Recognition of a hydrogenase maturation protease by a nanobody

The target was a hydrogenase maturation protease from a Bacteroidota bacterium. Its site consisted of a β-strand with backbone groups available for pairing, a neighbouring helix and the loops around them.

Target sequence: MIAETNNNILVLGIGNEMLKDDGIGPKLVKKLQNFLPSENIDYMTSLLGGMETIEIMKGYDEVVIIDGIITDDGMPGTVYYMTYPLNMKTLHLSNAHDISFDMSVKLARRLNIPFPERIRIIAIEILEDREFGEELTEPLQERYGEIFSTIAGMVQESACCE

Starting nanobody: QVQLVESGGGLVQAGGSLRLSCAASGRTSSIYTMGWFRQAQGKEREFVATIFVSGGSTYYTNSVKGRFTISRDDATNTVYLQMNSLKPEDTAIYYCAAQTRDDEVITINSPPKGYWGQGTQVTVSS

Predicted starting complex, target first:
């Protein structure tokens, strides 16, 4: 009962660090954890979206999800901000073949599972998510500092004493 | 439905200051972000600063942090860019842009598709 509310915010990076740009979410989260340690924030990574993501999110007041996205016209390294419910597919939050993230959230809320009221998504435009490799593509490497600074600012806004 | 008009550009010596203004009109209640972008001759338009209307959160490209400040006057729907310690590299056409609630995905550090002004020239001489 005591102190269960101390970590009200989850920052979750989704992706596979062995598949080049697919690892950008986890890489950013690990760097954020070192750069912005906070008693109010838990930092986590997940290899895949879906039900694992839902289980991780239980009990938090707010979740910030960091994921990759590939769009038709997007410039690599662009940072997008959106809030649930989502109208765009990020790599690991949308699945047309299985129970979608949206359906999972709706189910959790219908069952009165303790679940975040505020779900924010930060997506980064990437180039390559299928090739084996631990390093980001060169365009993402070149913009990494800018991407990190932008995302760090967004996370600080969520955690800051308003 | 949103119109943006920039002003305040001009010629200034290195080390000097300028303040740019962007007045929004039309369906201003729908504006979610406003921002400044710049385009030097022969280069692509690049991110300078963005401000969220609600909450006032601000974001800057690294090269202007500590020198430029974006701010907004809610009463007049006007956004300002205070530019201090100007360098010749800051020479560009500066554009104001806005994203509305109809933009379900908000772009932060790249030029958005939203509404744009016509731009104002800033020239920094050495």
């Amino acid at each position: 009962m005591i102190a269960e509310t101390n970590n009200n915010i989850l920052v979750l990076g989704i992706g596979n660090e062995m598949l080049k740009d697919d690892g950008i979410g986890p890489k950013l989260v690990k760097k954020l954890q070192n750069f912005l340690p906070s008693e109010n924030i838990d930092y986590m990574t997940s290899l895949l979206g879906g039900m694992e993501t839902i289980e991780i999110m239980k009990g938090y007041d707010e979740v910030v999800i960091i994921d990759g996205i590939i769009t038709d016209d997007g410039m690599p390294g662009t940072v997008y901000y959106m809030t649930y419910p989502l109208n765009m597919k990020t790599l690991h939050l949308s699945n047309a073949h299985d129970i979608s993230f949206d359906m999972s959230v709706k189910l959790a809320r219908r069952l009165n599972i303790p679940f975040p009221e505020r779900i924010r998504i930060i997506a980064i435009e990437i180039l390559e998510d299928r090739e084996f490799g631990e390093e980001l593509t060169e365009p993402l490497q070149e913009r990494y500092g800018e991407i990190f600074s932008t995302i760090a600012g967004m996370v600080q806004e969520s955690a800051c004493c308003e | 439905q949103v119109q943006l008009v920039e002003s305040g550009g001009g010629l200034v010596q290195a080390g000097g200051s300028l303040r740019l203004s962007c007045a929004a009109s039309g369906r201003t209640s729908s504006i979610y972000t406003m921002g400044w972008f710049r385009q030097a001759q022969g280069k692509e338009r690049e991110f300078v600063a963005t401000i969220f209307v609600s909450g006032g959160s601000t974001y800057y490209t690294n090269s202007v942090k500590g020198r430029f400040t974006i701010s907004r006057d809610d009463a007049t729907n006007t956004v300002y860019l205070q530019m201090n310690s100007l360098k010749p590299e800051d020479t560009a056409i500066y554009y104001c842009a806005a994203q509305t609630r109809d933009d379900e995905v908000i772009t932060i550090n790249s030029p958005p598709k939203g509404y744009w002004g016509q731009g104002t020239q800033v020239t920094v001489s050495s």

All structures and effects on binding were computed from models of the complex, and none was measured. Residues are numbered sequentially along each chain, without an antibody numbering scheme.

At the start, the nanobody's CDR3 lay along the target strand G77–M82, while CDR2 met the helix around target M154. Each design was made by mutating the template, the best nanobody up to that point, and was compared with it.

1. S110T was expected to give a much weaker binder. In CDR3, S110 had rested against target T78 and hydrogen-bonded to target T78 and R143. Threonine retained a hydroxyl, yet the nanobody could no longer be placed reliably on the target. The added methyl group may have crowded the site or turned the hydroxyl away from its partners.

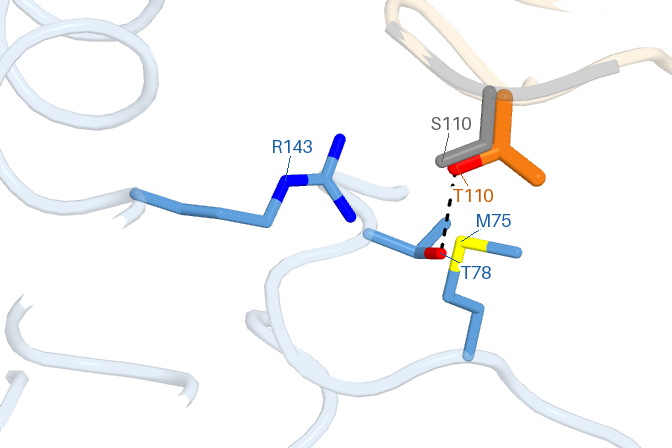
S110T beside target M75, T78 and R143, with the old side chain in gray, the new one in orange and target residues in blue. Throughout, dashed lines are the polar contacts of just the one model drawn; a bond that most other predictions lack is treated as absent in the text.

2. S110G, at the same position, was also expected to hurt greatly. No dependable model of the complex emerged. Glycine has no hydroxyl to offer target T78 and R143, and it may also have loosened the loop, so small size alone did not appear sufficient.

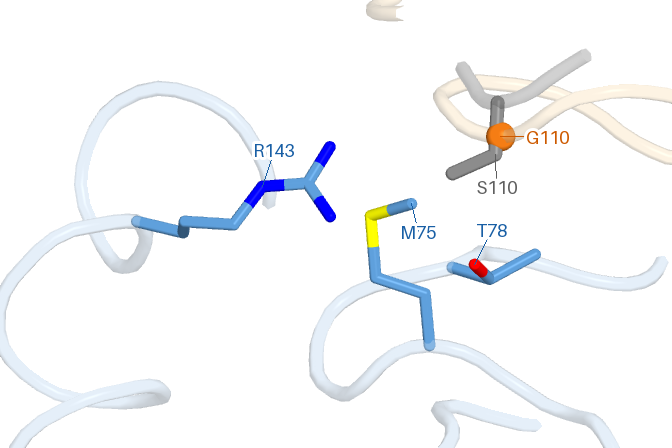
S110G with target M75, T78 and R143.

3. V105A in CDR3 was expected to leave binding about the same, and it was not adopted. Alanine touched target Y80, M82 and M88 just as valine had. This hydrophobic patch apparently gained little from valine's two extra carbons.

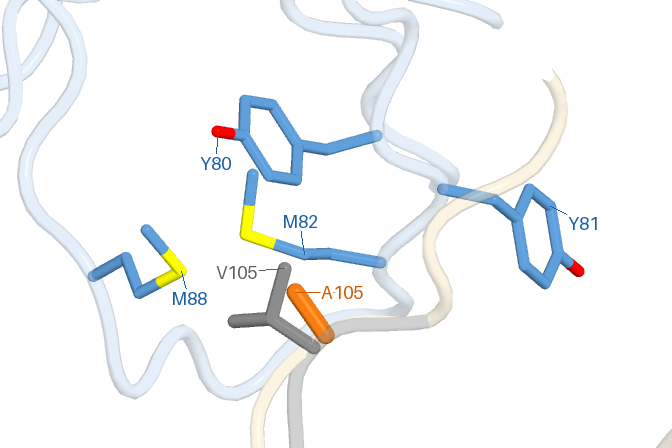
V105A near target Y80, Y81, M82 and M88.

4. With E104Q, also in CDR3, the design was expected to be neither a stronger nor a weaker binder, so glutamate stayed. Both side chains lay against target N87 and hydrogen-bonded to it. A neutral amide partner does not require a charge, which probably explained the tolerance.

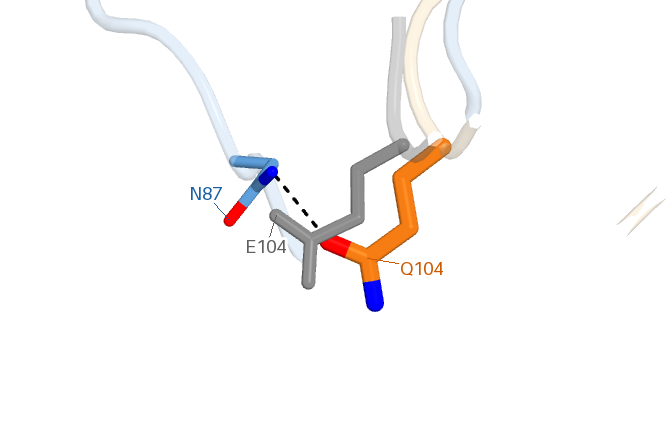
E104Q beside target N87.

5. The CDR2 mutation S57Y was expected to make little difference and was left behind. Serine had hydrogen-bonded to target E157, whereas tyrosine only leaned against it. Either that bond was worth little, or contact with the ring made up for it.

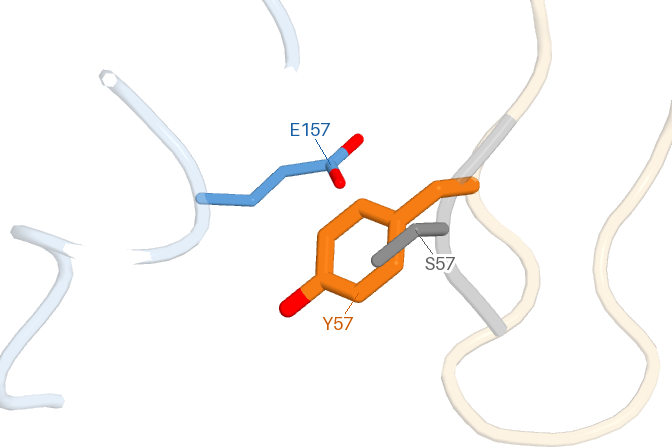
S57Y beside target E157.

6. S110Y was expected to produce a far weaker binder. The complex had no trustworthy predicted arrangement. Tyrosine carries its hydroxyl at the far end of a bulky ring, which probably could not fit where serine had linked target T78 and R143.

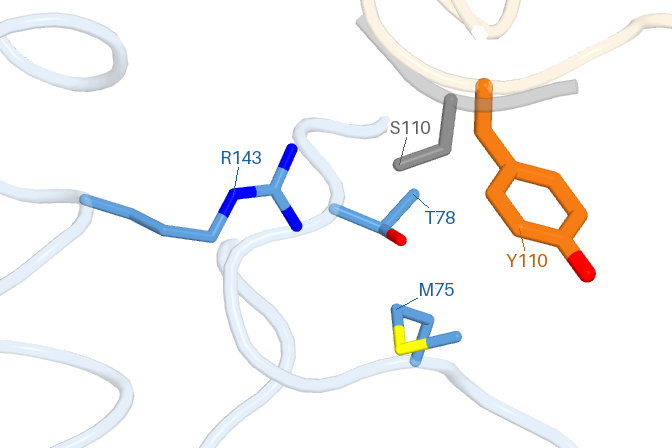
S110Y with target M75, T78 and R143.

7. Y59R in CDR2 was expected to hurt severely. Like tyrosine, arginine contacted G153 and M154 on the target helix, and it added a salt bridge to target E157, so the contacts alone did not explain the loss. A flat ring may have covered the shallow surface at the glycine better than a flexible, charged chain could.

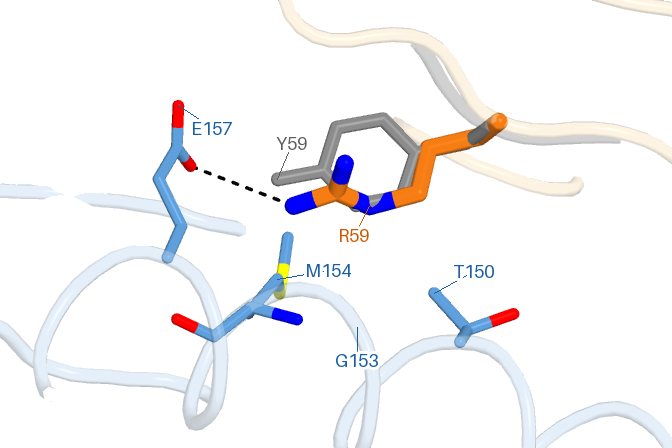
Y59R near target T150, G153, M154 and E157.

8. I106W and K113H, made together in CDR3, were expected to give a stronger binder, and both entered the template. Residue 106 kept its main-chain hydrogen bond to target Y81 and still lay against that residue, now with a broad indole that could plausibly cover more of the tyrosine. Residue 113 had no lasting contact with the target as either lysine or histidine. This design alone could not divide the credit.

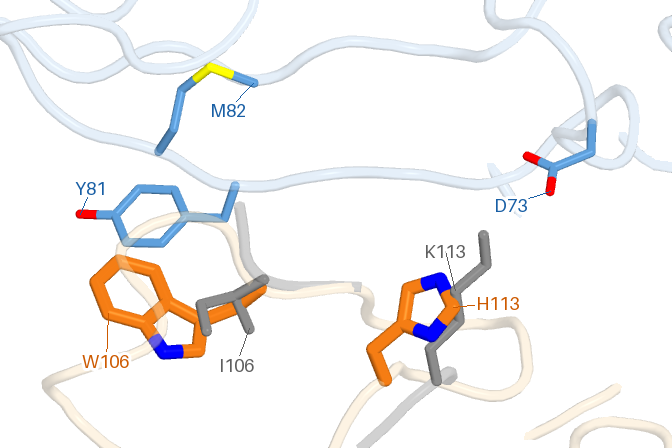
The I106W and K113H design around target D73, Y81 and M82.

9. Y32P in CDR1, combined with I108L in CDR3, was expected to hurt greatly. In the template, Y32 had only grazed target Y81, while I108 had paired its backbone with target V79 and fitted against target V79 and T150. The mutant could not be positioned with confidence. Proline may have distorted CDR1, or leucine may have suited the strand less than β-branched isoleucine, but neither was tested alone.

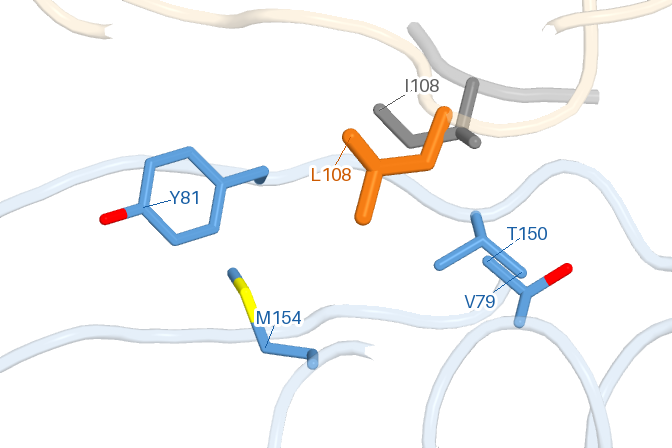
I108L among target V79, Y81, T150 and M154.

10. A much weaker binder was expected from N109M in CDR3. Asparagine had hydrogen-bonded to the backbone of target G77 and V79 and to target E146, while its own backbone bonded to target R143. It thus tied the strand to the helix. Methionine lacks the amide for that side-chain network, a likely reason why no convincing binding mode was found.

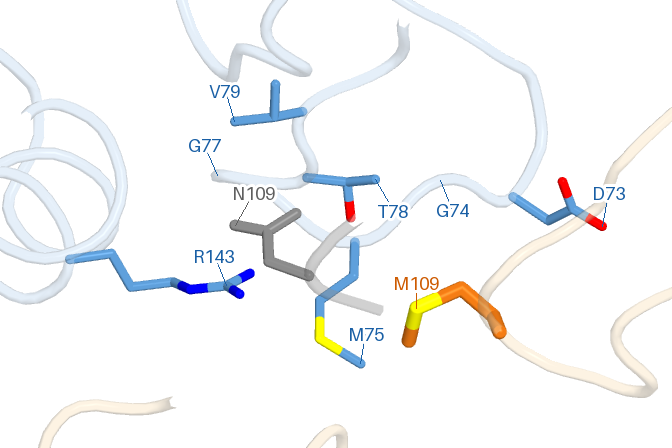
N109M, laid onto the template's pose, near target G77, T78, V79 and R143.

11. T107I in CDR3 was expected to help, and it was carried forward. Threonine had only brushed target T78, V79 and Y80, whereas isoleucine settled against T78 and Y80. Nanobody V105 also gained contact with target N87. Isoleucine preserved the β-branching that suits an extended chain, and its larger nonpolar surface probably filled space that threonine had left open.

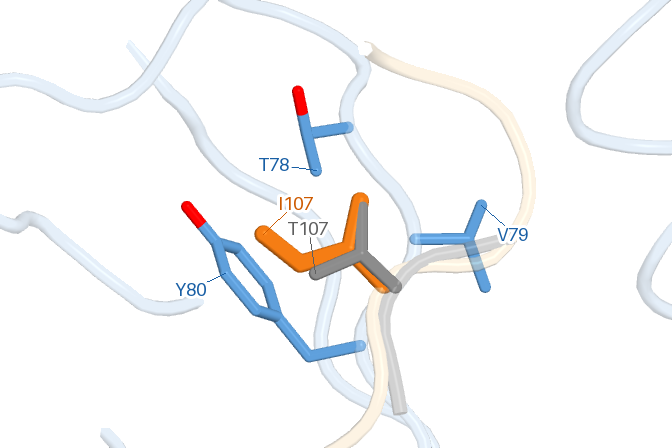
T107I along target T78, V79 and Y80.

12. The design carrying V105Y and S110K was expected to be a far weaker binder. Y105 touched target Y80 and M88 but lost valine's contacts with target M82 and N87. K110 still met target T78, without either of serine's hydrogen bonds. Bonds from framework T61 to target E146, and from the nanobody's N109 backbone to target R143, also disappeared. Earlier results at 110 cast suspicion on lysine, especially beside a positively charged arginine, although tyrosine may have contributed.

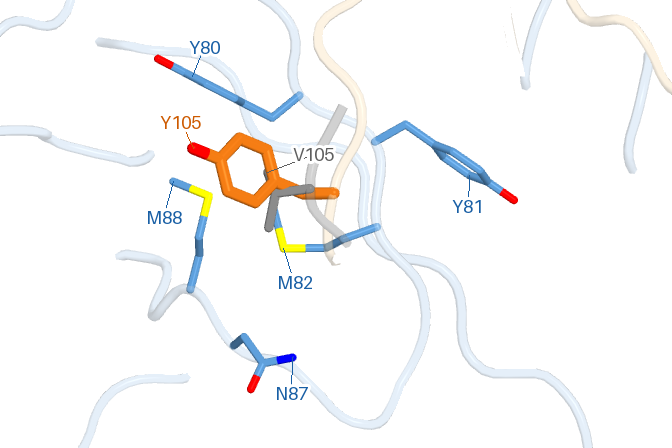
V105Y near target Y80, Y81, M82, N87 and M88.

13. N109D was expected to hurt badly. Although aspartate has nearly the shape of asparagine, the placement of the nanobody became uncertain. A carboxylate cannot donate hydrogen bonds to backbone carbonyls, and its charge would have sat near target E146. Either feature could have upset the network around target G77 and V79.

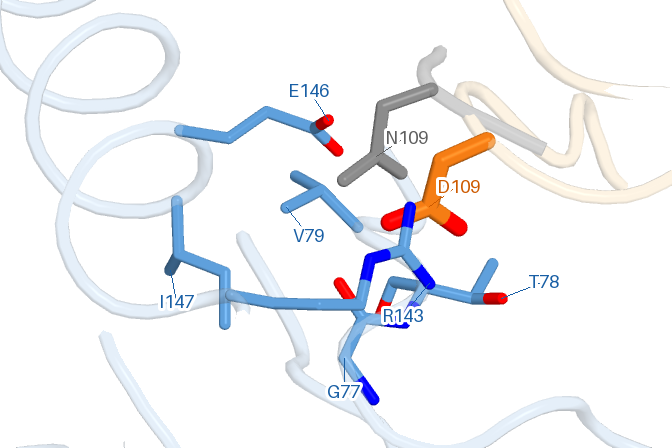
N109D, laid onto the template's pose, near target G77, V79, R143 and E146.

14. The reversion W106I was expected to yield a weaker binder, so tryptophan remained. Both residues made the backbone bond to target Y81 and lay against it, suggesting that the difference arose from the extent of contact. Because nanobody H113 was unchanged, this design isolated a predicted benefit of tryptophan. The value of histidine remained unknown.

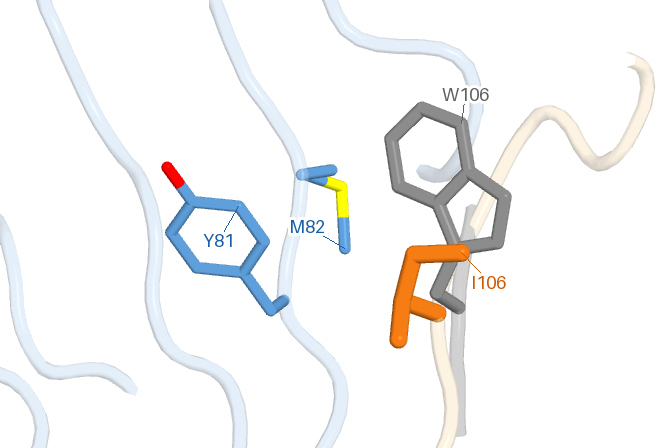
W106I beside target Y81 and M82.

15. N109L was expected to weaken binding sharply. Leucine made contact with target V79, E146 and I147 and kept the backbone bond to target R143, but the side-chain hydrogen bonds were gone. Nanobody Y59 also lost touch with target M154, as did V105 with target N87. Nonpolar contact seemed a poor substitute for the amide's network.

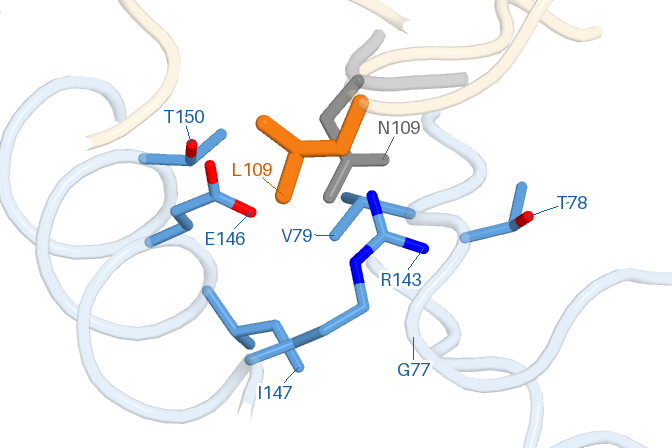
N109L among target G77, V79, R143, E146 and I147.

16. Y59F in CDR2 was expected to make a stronger binder, and this design became the template. Phenylalanine kept the ring's contacts with target T150, G153 and M154 and added target C160. Nanobody S57 now met C160 too, nanobody F52 touched target C161, and nanobody Y32 hydrogen-bonded to the C161 backbone, although V105 lost its contact with target N87. Removing the hydroxyl may have let the target's C-terminal tail settle against a more hydrophobic surface.

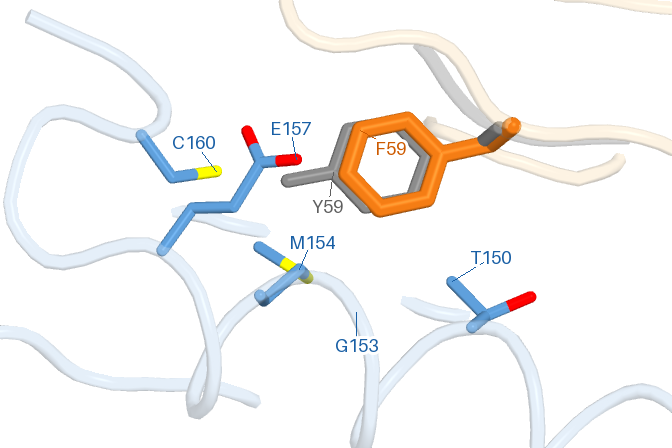
Y59F near target T150, G153, M154, E157 and C160.

The best design carried Y59F, I106W, T107I and K113H. It was expected to be a much stronger binder than the starting nanobody, and its interface was predicted with confidence.

Final nanobody: QVQLVESGGGLVQAGGSLRLSCAASGRTSSIYTMGWFRQAQGKEREFVATIFVSGGSTFYTNSVKGRFTISRDDATNTVYLQMNSLKPEDTAIYYCAAQTRDDEVWIINSPPHGYWGQGTQVTVSS

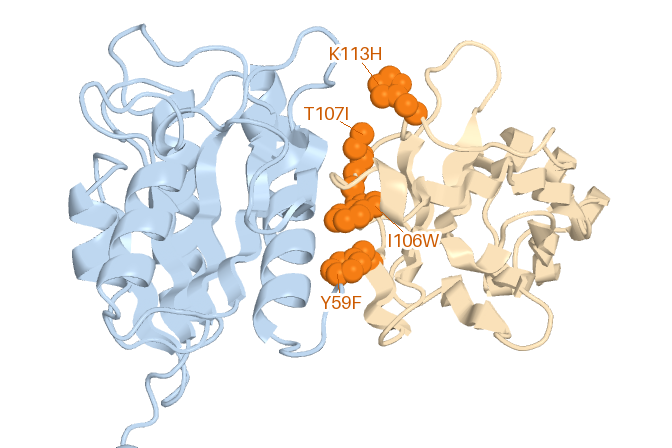
The final complex, with the target in pale blue, the nanobody in pale orange and the side chains that differ from the start as orange spheres.

The predictions favored a binder whose CDR3 paired with the target strand, through backbone bonds from residues 106 and 108 to target Y81 and V79. Along that stretch they preferred generous hydrophobic side chains, with tryptophan at 106 and isoleucine at 107, while isoleucine was retained at 108. The next two positions called for precise polar groups: asparagine at 109 to link the target's strand and helix, and serine at 110 to bond with target T78 and R143. In CDR2, an aromatic ring without a hydroxyl did best at 59, against the target's helix and tail.

Binder positions 57, 104 and 105 each tolerated the one mutation tried there alone, without predicted gain. The models disfavored arginine at 59, acidic or nonpolar replacements at 109, and either enlarging or removing the side chain at 110.